Editing a nanobody against a DUF1652 domain-containing protein

The target is a DUF1652 domain-containing protein from Gammaproteobacteria.

Target sequence: MPKDLSAQEAAGIIESAFVPLRCVAEPWDNDYRIRFRIFDSNDKPMLRMDAVLRPTFQDAKSLEFLLNQVRGRVARKGIELAPWSLPSRPDPAAA

Starting nanobody: EVQLVESGGGVVQPGGSLRLSCVASRIIVSLHNMAWYRQTPGNQRDWLATITSPGLLFYADSVKGRFTVSRDNAKNTVYLQMNSLRPEDTALYYCRDLKNNYWGQGTLVTVSS

All structures here are predicted, and every statement about binding is computed from their interfaces rather than measured.

The first mutant puts valine in place of Lys99 in the binder's CDR3 (numbering runs sequentially along each chain). The lysine forms a salt bridge with target Glu15, rests against Val24 and hydrogen-bonds to the Ala25 backbone. Predicted binding is far weaker, and the starting design remains the baseline. No reliable complex emerges, probably because a short, uncharged valine cannot replace those polar links.

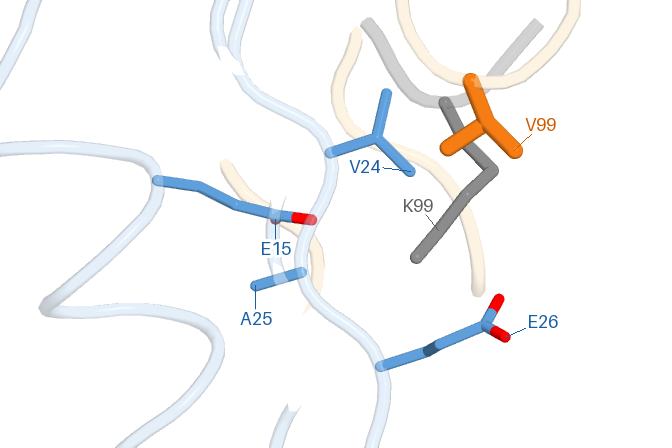
Valine in place of binder Lys99 near target Glu15, Val24, Ala25 and Glu26, with the old side chain gray, the new one orange and target residues blue. In every panel, a dashed line is a polar contact in that particular model; the text follows the consensus of the predictions, so the two can differ.

Next come isoleucine in place of Val29 and asparagine in place of Ser30 in CDR1, with tyrosine in place of Ser53 in CDR2. Of the old residues, only Ser53 grazes the target, at Gln8. Predicted binding is stronger, and this becomes the baseline. The binder shifts, setting Tyr53 against target Gly12 and its own Pro54 against target Ser16 and Pro87. A ring may suit the space that glycine leaves on the helix, though the edits share the credit.

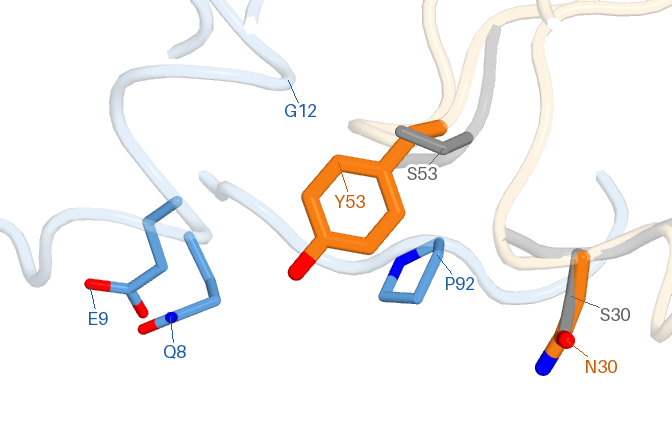
Tyrosine in place of Ser53 and asparagine in place of Ser30, with target Gly12 and Pro92, the old binder overlaid on the new pose.

A CDR2 mutant has arginine in place of both Tyr53 and Leu57, and glycine in place of Phe58. Tyr53 covers target Gly12, Leu57 has no steady partner, and Phe58 meets target Val19, Ala82 and Trp84. The result is far weaker predicted binding, with no dependable placement. Losing both aromatic rings while adding positive charge may strip away too much nonpolar contact.

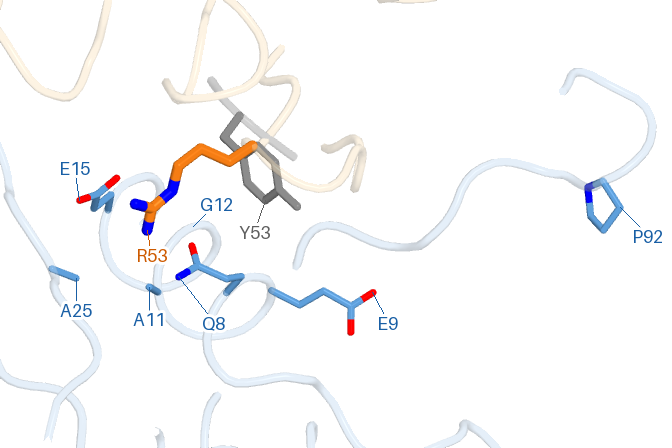
Arginine in place of Tyr53, with target Gln8, Glu9, Gly12 and Glu15.

In the same loop, tryptophan goes in place of Pro54 and methionine in place of Phe58. The proline nestles among target Gly12, Ile13, Ser16, Pro87 and Pro90, with a backbone hydrogen bond to Asp91; the phenylalanine covers the target's Val19 patch. Predicted binding becomes much weaker, and the binder's position is uncertain. Tryptophan may be too bulky for the proline's niche.

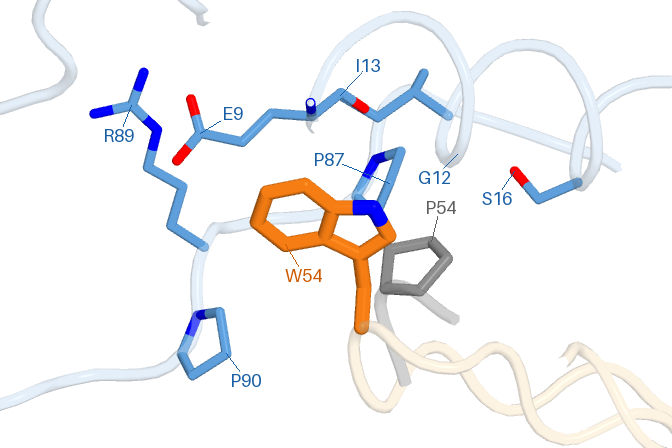
Tryptophan in place of Pro54, with target Gly12, Ile13, Ser16 and Pro87.

Another mutant combines histidine in place of Thr50, glutamate in place of Leu98 and tyrosine in place of Asn101. Thr50 touches target Val19, the other two lie against target Arg22, and Asn101 hydrogen-bonds to target Asp43. Predicted binding is weaker. Glu98 retains a backbone hydrogen bond to the arginine but forms no salt bridge, and Tyr101 loses the aspartate link. The new charge seems to earn nothing to offset that loss.

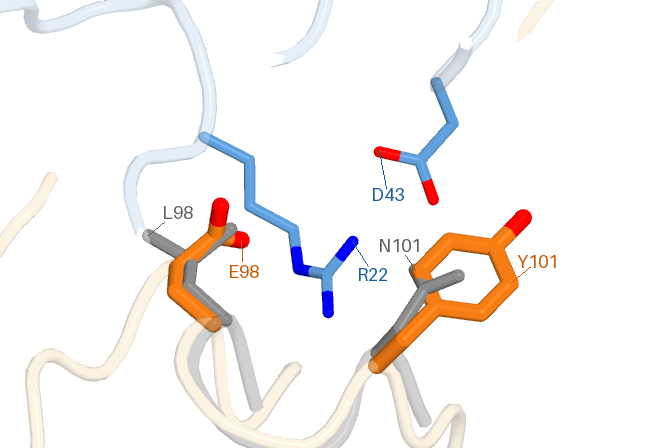
Tyrosine in place of Asn101 and glutamate in place of Leu98, with target Arg22 and Asp43.

Asparagine now goes in place of both Gly55 and Leu98. The glycine brushes target Asp91, while the leucine leans on target Arg22 and shares a backbone hydrogen bond with it. This gives stronger predicted binding, so both edits join the baseline. In a shifted pose, Asn98 hydrogen-bonds to the target's Cys23 backbone, and binder Asn33 to the target's Gly12 backbone. Asn55 has no steady contact, which suggests that the gain lies in the rearranged polar fit.

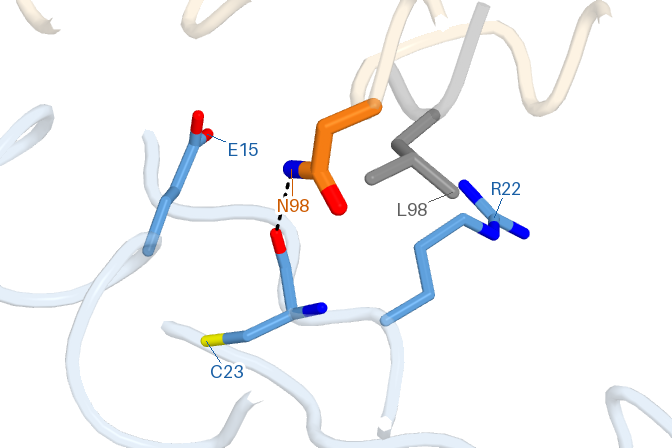
Asparagine in place of Leu98, with target Glu15, Arg22 and Cys23.

The following mutant has aspartate in place of Asn33, serine in place of Tyr53 and arginine in place of Leu56. The old residues line the target helix, meeting Gly12, the Gln8 and Glu9 pair, and Ile13, respectively. Predicted binding is far weaker, and no convincing complex forms. Charges are probably ill suited to sites facing helix backbone and a hydrophobic isoleucine.

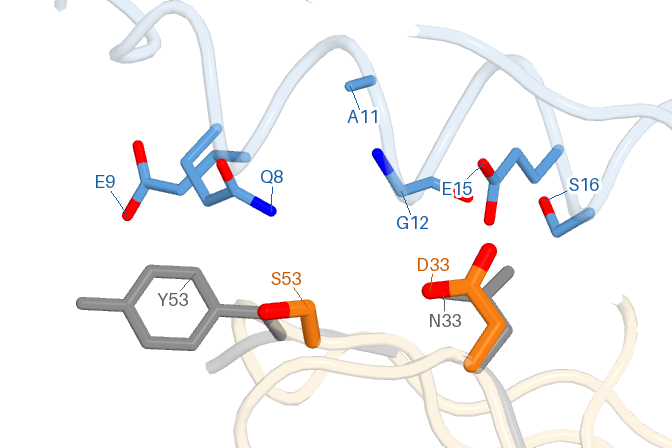
Aspartate in place of Asn33 and serine in place of Tyr53, with target Gln8, Glu9 and Gly12, the mutant overlaid on the earlier pose.

Serine in place of Tyr53 is also tried with leucine in place of Asn98 and aspartate in place of Asn101. On the target, the tyrosine touches Gln8 and Glu9, the first asparagine Cys23, and the second Arg22 and Asp43. Predicted binding comes out weaker. The pose moves, and Ser53 only skims the helix. Asp101 gains a salt bridge with target Arg22 but sits near target Asp43, whose repulsion may cancel the benefit.

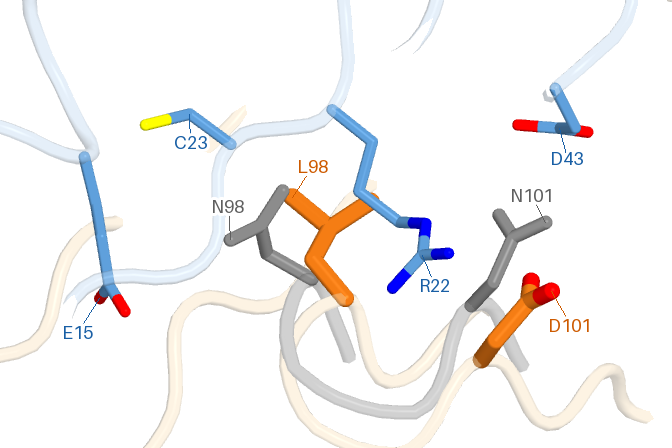
Aspartate in place of Asn101 and leucine in place of Asn98, with target Arg22, Cys23 and Asp43.

The next pair is aspartate in place of Tyr53 and tyrosine in place of Lys99. Tyr53 lies on target Gln8 and Glu9, while Lys99 pairs with target Glu15 and hydrogen-bonds to Arg22 and Ala25. Weaker predicted binding follows. The binder resettles, with Tyr99 against target Val24 and hydrogen-bonded to Glu26, and Asp53 hardly reaching the helix. These contacts apparently fail to repay the lost salt bridge and helix packing.

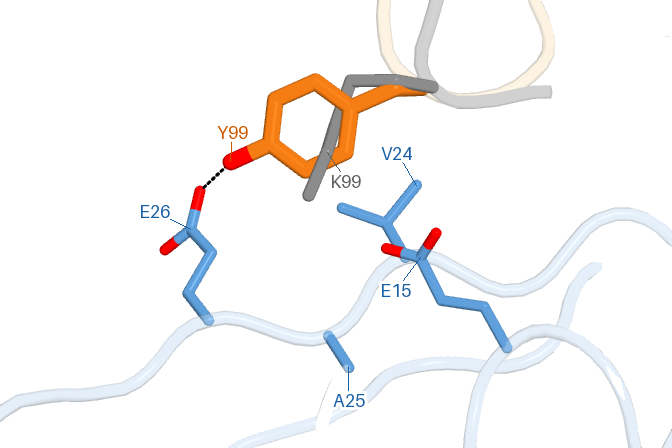
Tyrosine in place of Lys99, with target Glu15, Val24, Ala25 and Glu26.

Asparagine in place of Thr50 comes with glutamine in place of Tyr53 and aspartate in place of Asn98. The threonine grazes target Val19, the tyrosine covers target Gln8 and Glu9, and Asn98 bonds to the target's Cys23 backbone. Predicted binding is much weaker. Asp98 contacts target Arg22 without a salt bridge, Gln53 scarcely meets the helix, and binder Asn33 loses its hydrogen bond there. A looser hold on the helix is a plausible cause.

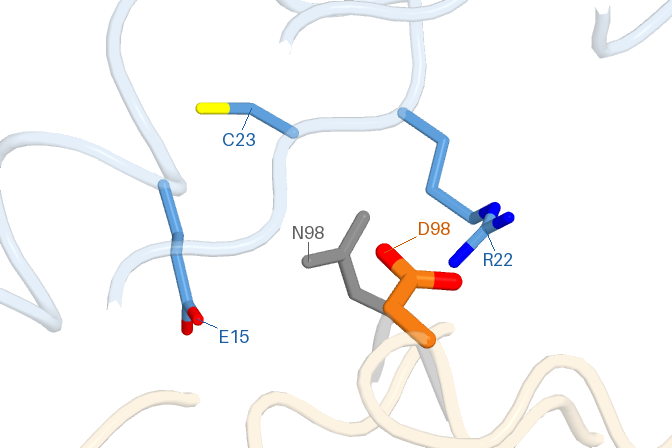
Aspartate in place of Asn98, with target Glu15, Arg22 and Cys23.

A further mutant carries histidine in place of Tyr53 and tryptophan in place of Asn98, again changing the partners of target Gln8, Glu9 and Cys23. Its predicted binding is weaker. Trp98 spreads across target Val19, Pro20, Leu21 and Arg22, but the pose shifts and His53 makes only glancing contact. Broad packing on this target loop seems not to compensate for losses along the helix.

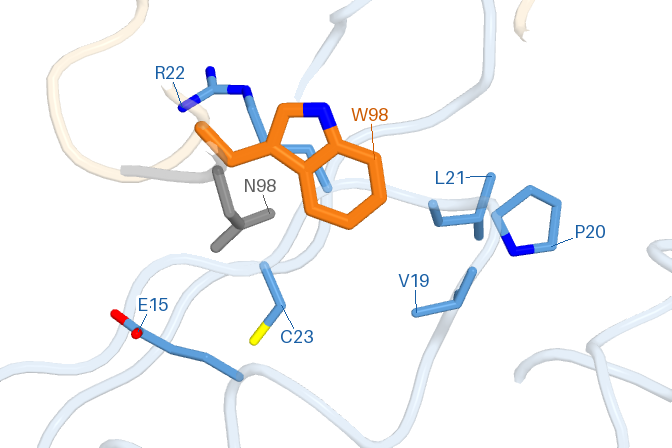
Tryptophan in place of Asn98, with target Val19, Pro20, Leu21 and Arg22.

A single edit puts isoleucine in place of Leu56, which rests against target Ile13. Predicted binding is stronger, and the edit enters the baseline. Ile56 keeps that contact and also reaches target Pro87, while binder Leu57 meets target Asp91 and binder Asn98 hydrogen-bonds to target Glu15. With size and hydrophobicity nearly unchanged, branching closer to the backbone probably gives a better fit.

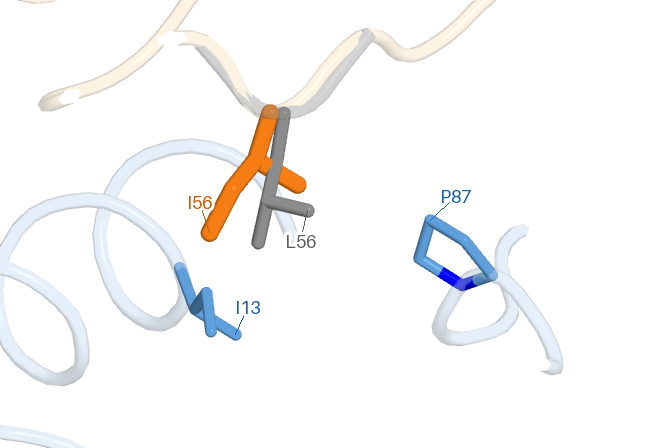
Isoleucine in place of Leu56, with target Ile13 and Pro87.

Then come lysine in place of Leu31, histidine in place of Pro54 and tyrosine in place of Asn55. Leu31 touches target Gln8, Pro54 meets target Glu9, and Asn55 brushes target Asp91 and Ala94. Predicted binding turns far weaker. Neither Lys31 nor His54 holds a steady contact, and binder Tyr53 loses target Glu9, suggesting that this end of the helix needs close packing.

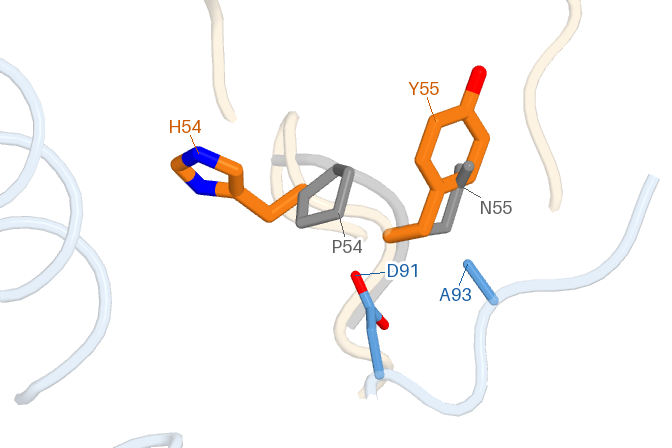
Tyrosine in place of Asn55 and histidine in place of Pro54, with target Asp91 and Ala93, the old binder overlaid on the new pose.

Leucine in place of Asn33 is combined with phenylalanine in place of Asn55 and asparagine in place of Leu57. Asn33 bonds to the target's Gly12 backbone, while Asn55 skims target Asp91 and Leu57 rests on it. The mutant has far weaker predicted binding. Leu33 finds target Glu15 and Ser16, and Phe55 finds target Arg89 and Pro90, but binder Thr52 and Ile56 lose target Gly12 and Ile13. The shifted pose may sacrifice the more valuable contacts.

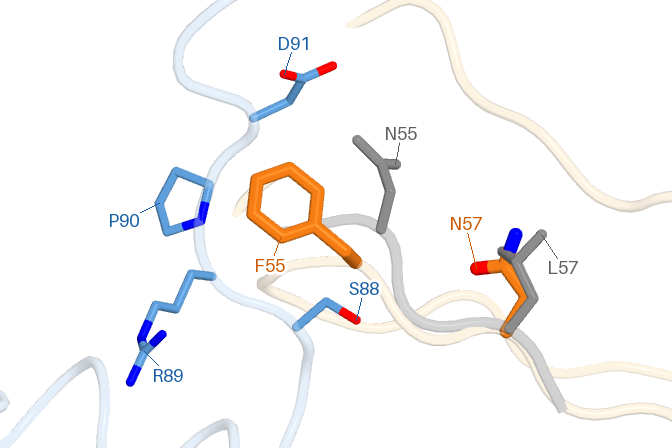
Phenylalanine in place of Asn55 and asparagine in place of Leu57, with target Arg89, Pro90 and Asp91, the old binder overlaid on the new pose.

Serine next goes in place of both Thr50, which lightly touches target Ser16 and Val19, and Thr52, which sits on target Gly12. Predicted binding is much weaker. The serines keep similar contacts, so these alone do not explain the size of the drop. The missing methyl groups may support neighboring residues, since binder Asn33 loses its hydrogen bond to the helix and Tyr53 parts from target Glu9.

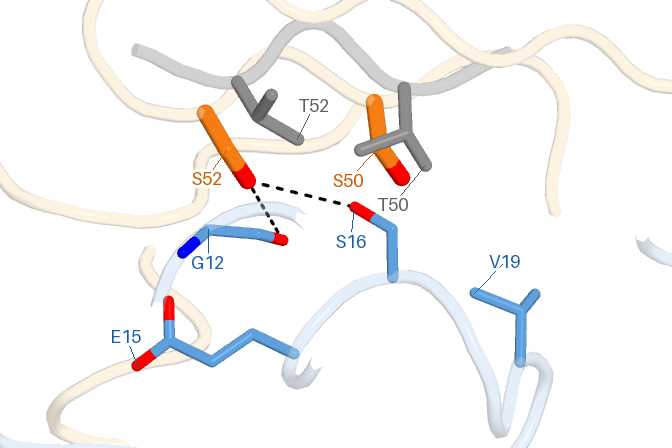
Serine in place of Thr52 and Thr50, with target Gly12, Glu15, Ser16 and Val19.

Another pair is phenylalanine in place of Leu31 and tyrosine in place of Leu57, which touch target Gln8 and Asp91, respectively. Far weaker predicted binding results. Phe31 reaches target Gln8 and Glu9, but Tyr57 has no lasting partner, and binder Asn33 and Thr52 lose interactions with target Gly12. The larger rings may push the binder into a less favorable orientation.

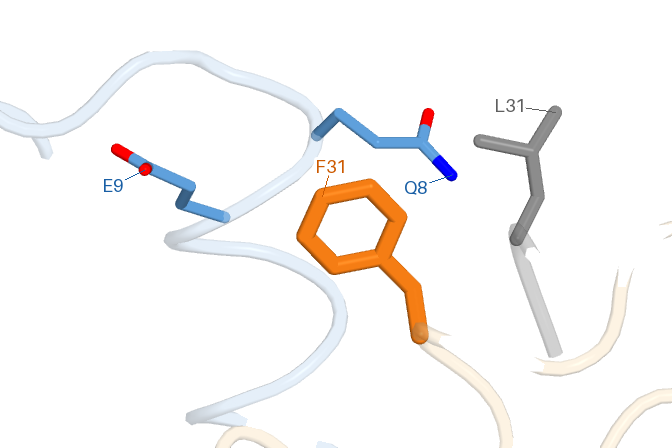
Phenylalanine in place of Leu31, with target Gln8 and Glu9.

The next mutant has alanine in place of Asn33, lysine in place of Asn55 and serine in place of Phe58. Asn33 bonds to target Gly12, Asn55 grazes target Asp91 and Ala94, and Phe58 lies against target Ser16, Trp84 and Pro87. Predicted binding is stronger, making this the baseline. The binder repositions, with Ala33 on target Glu15, Ser58 on target Val19 and Lys55 lacking a steady partner. Binder Thr52 now supplies the hydrogen bond to the target's Gly12 backbone. Smaller side chains may let the helix settle closer, although no edit is tested alone.

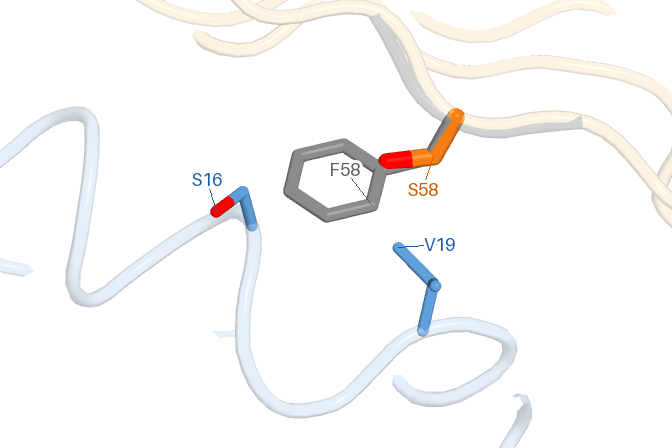
Serine in place of Phe58, with target Ser16 and Val19, the old binder overlaid on the new pose.

Leucine then goes in place of both Tyr53 and Asn98, with phenylalanine in place of Ser58. Tyr53 contacts target Gln8 and Glu9, Asn98 now meets target Arg22, and Ser58 touches target Val19. Predicted binding is far weaker. Leu98 preserves the arginine contacts and Phe58 reaches target Ser16 and Pro87, but Leu53 only brushes the helix and binder Thr52 loses its hydrogen bond. The damage therefore seems to center on CDR2.

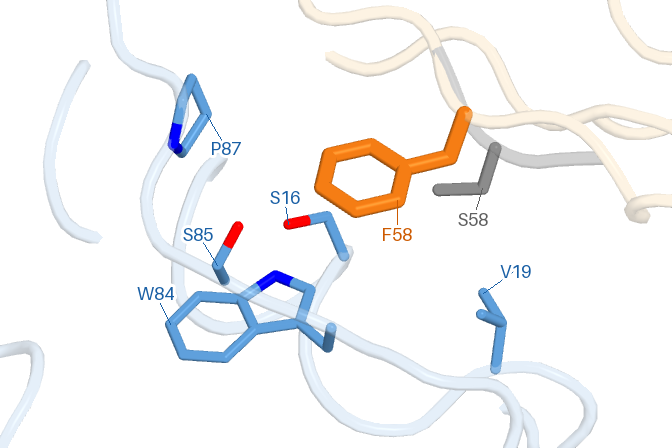
Phenylalanine in place of Ser58, with target Ser16, Val19, Trp84 and Pro87.

Asparagine in place of Thr52 is joined by threonine in place of Tyr53 and tyrosine in place of Arg96. Thr52 and Tyr53 lie along the target helix between Gln8 and Ser16, and Arg96 forms a salt bridge with target Asp43, close to target Arg22. Predicted binding becomes far weaker, with no trustworthy pose. Disturbing helix packing and a charge pair together probably leaves too little to anchor the binder.

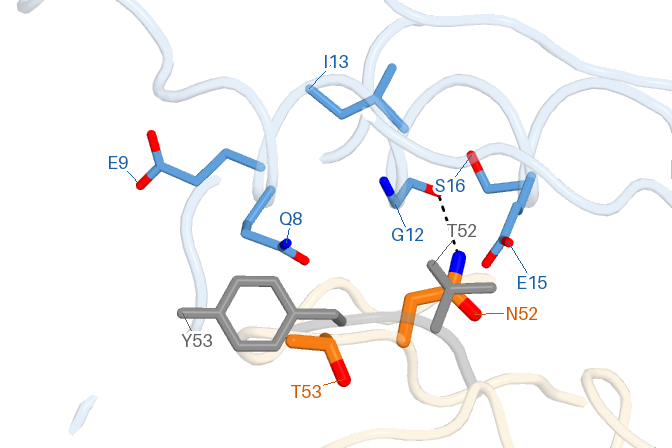
Asparagine in place of Thr52 and threonine in place of Tyr53, with target Gln8, Glu9, Gly12 and Ser16.

The best design overall is the standing baseline, which carries Ile29, Asn30, Ala33, Tyr53, Lys55, Ile56, Ser58 and Asn98. Its interface is modelled with confidence, and its predicted binding is far stronger than that of the starting nanobody.

Final sequence: EVQLVESGGGVVQPGGSLRLSCVASRIIINLHAMAWYRQTPGNQRDWLATITYPKILSYADSVKGRFTVSRDNAKNTVYLQMNSLRPEDTALYYCRDNKNNYWGQGTLVTVSS

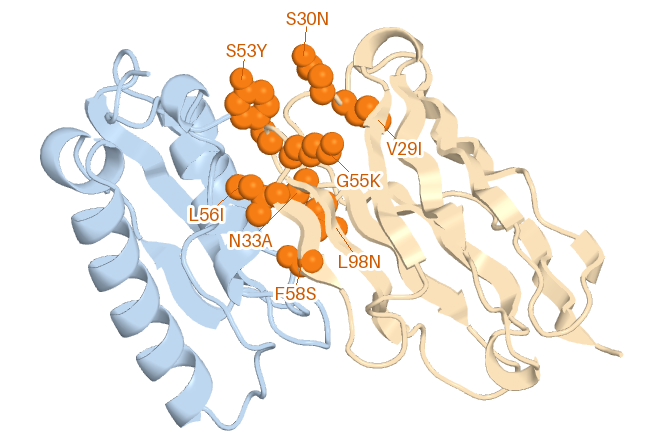
The whole final complex, with the target pale blue, the binder pale orange and side chains that differ from the start as orange spheres.

The predictions favor a binder that fits closely along the target helix from Gln8 to Ser16. In CDR2, that means tyrosine at 53 against target Gln8 and Glu9, threonine at 52 hydrogen-bonded to the target's Gly12 backbone, and isoleucine at 56 spanning target Ile13 and Pro87, the only gain traced to a single edit. Small residues at binder positions 33 and 58 suit this arrangement, while framework Trp47 covers target Val19 and Pro20.

In CDR3, the predictions favor positive side chains for the target's acids, with Lys99 reaching target Glu15 or Glu26 and Arg96 reaching target Asp43. Neutral asparagines at 98 and 101 suit the surroundings of target Arg22. Valine at 99 is disfavored on its own. The other warnings come from combined edits and are less certain: avoid replacing binder Tyr53, trimming the threonines at 50 and 52, putting large rings at 54 or 55, or adding acids at 98 and 101 simply because a target arginine is near.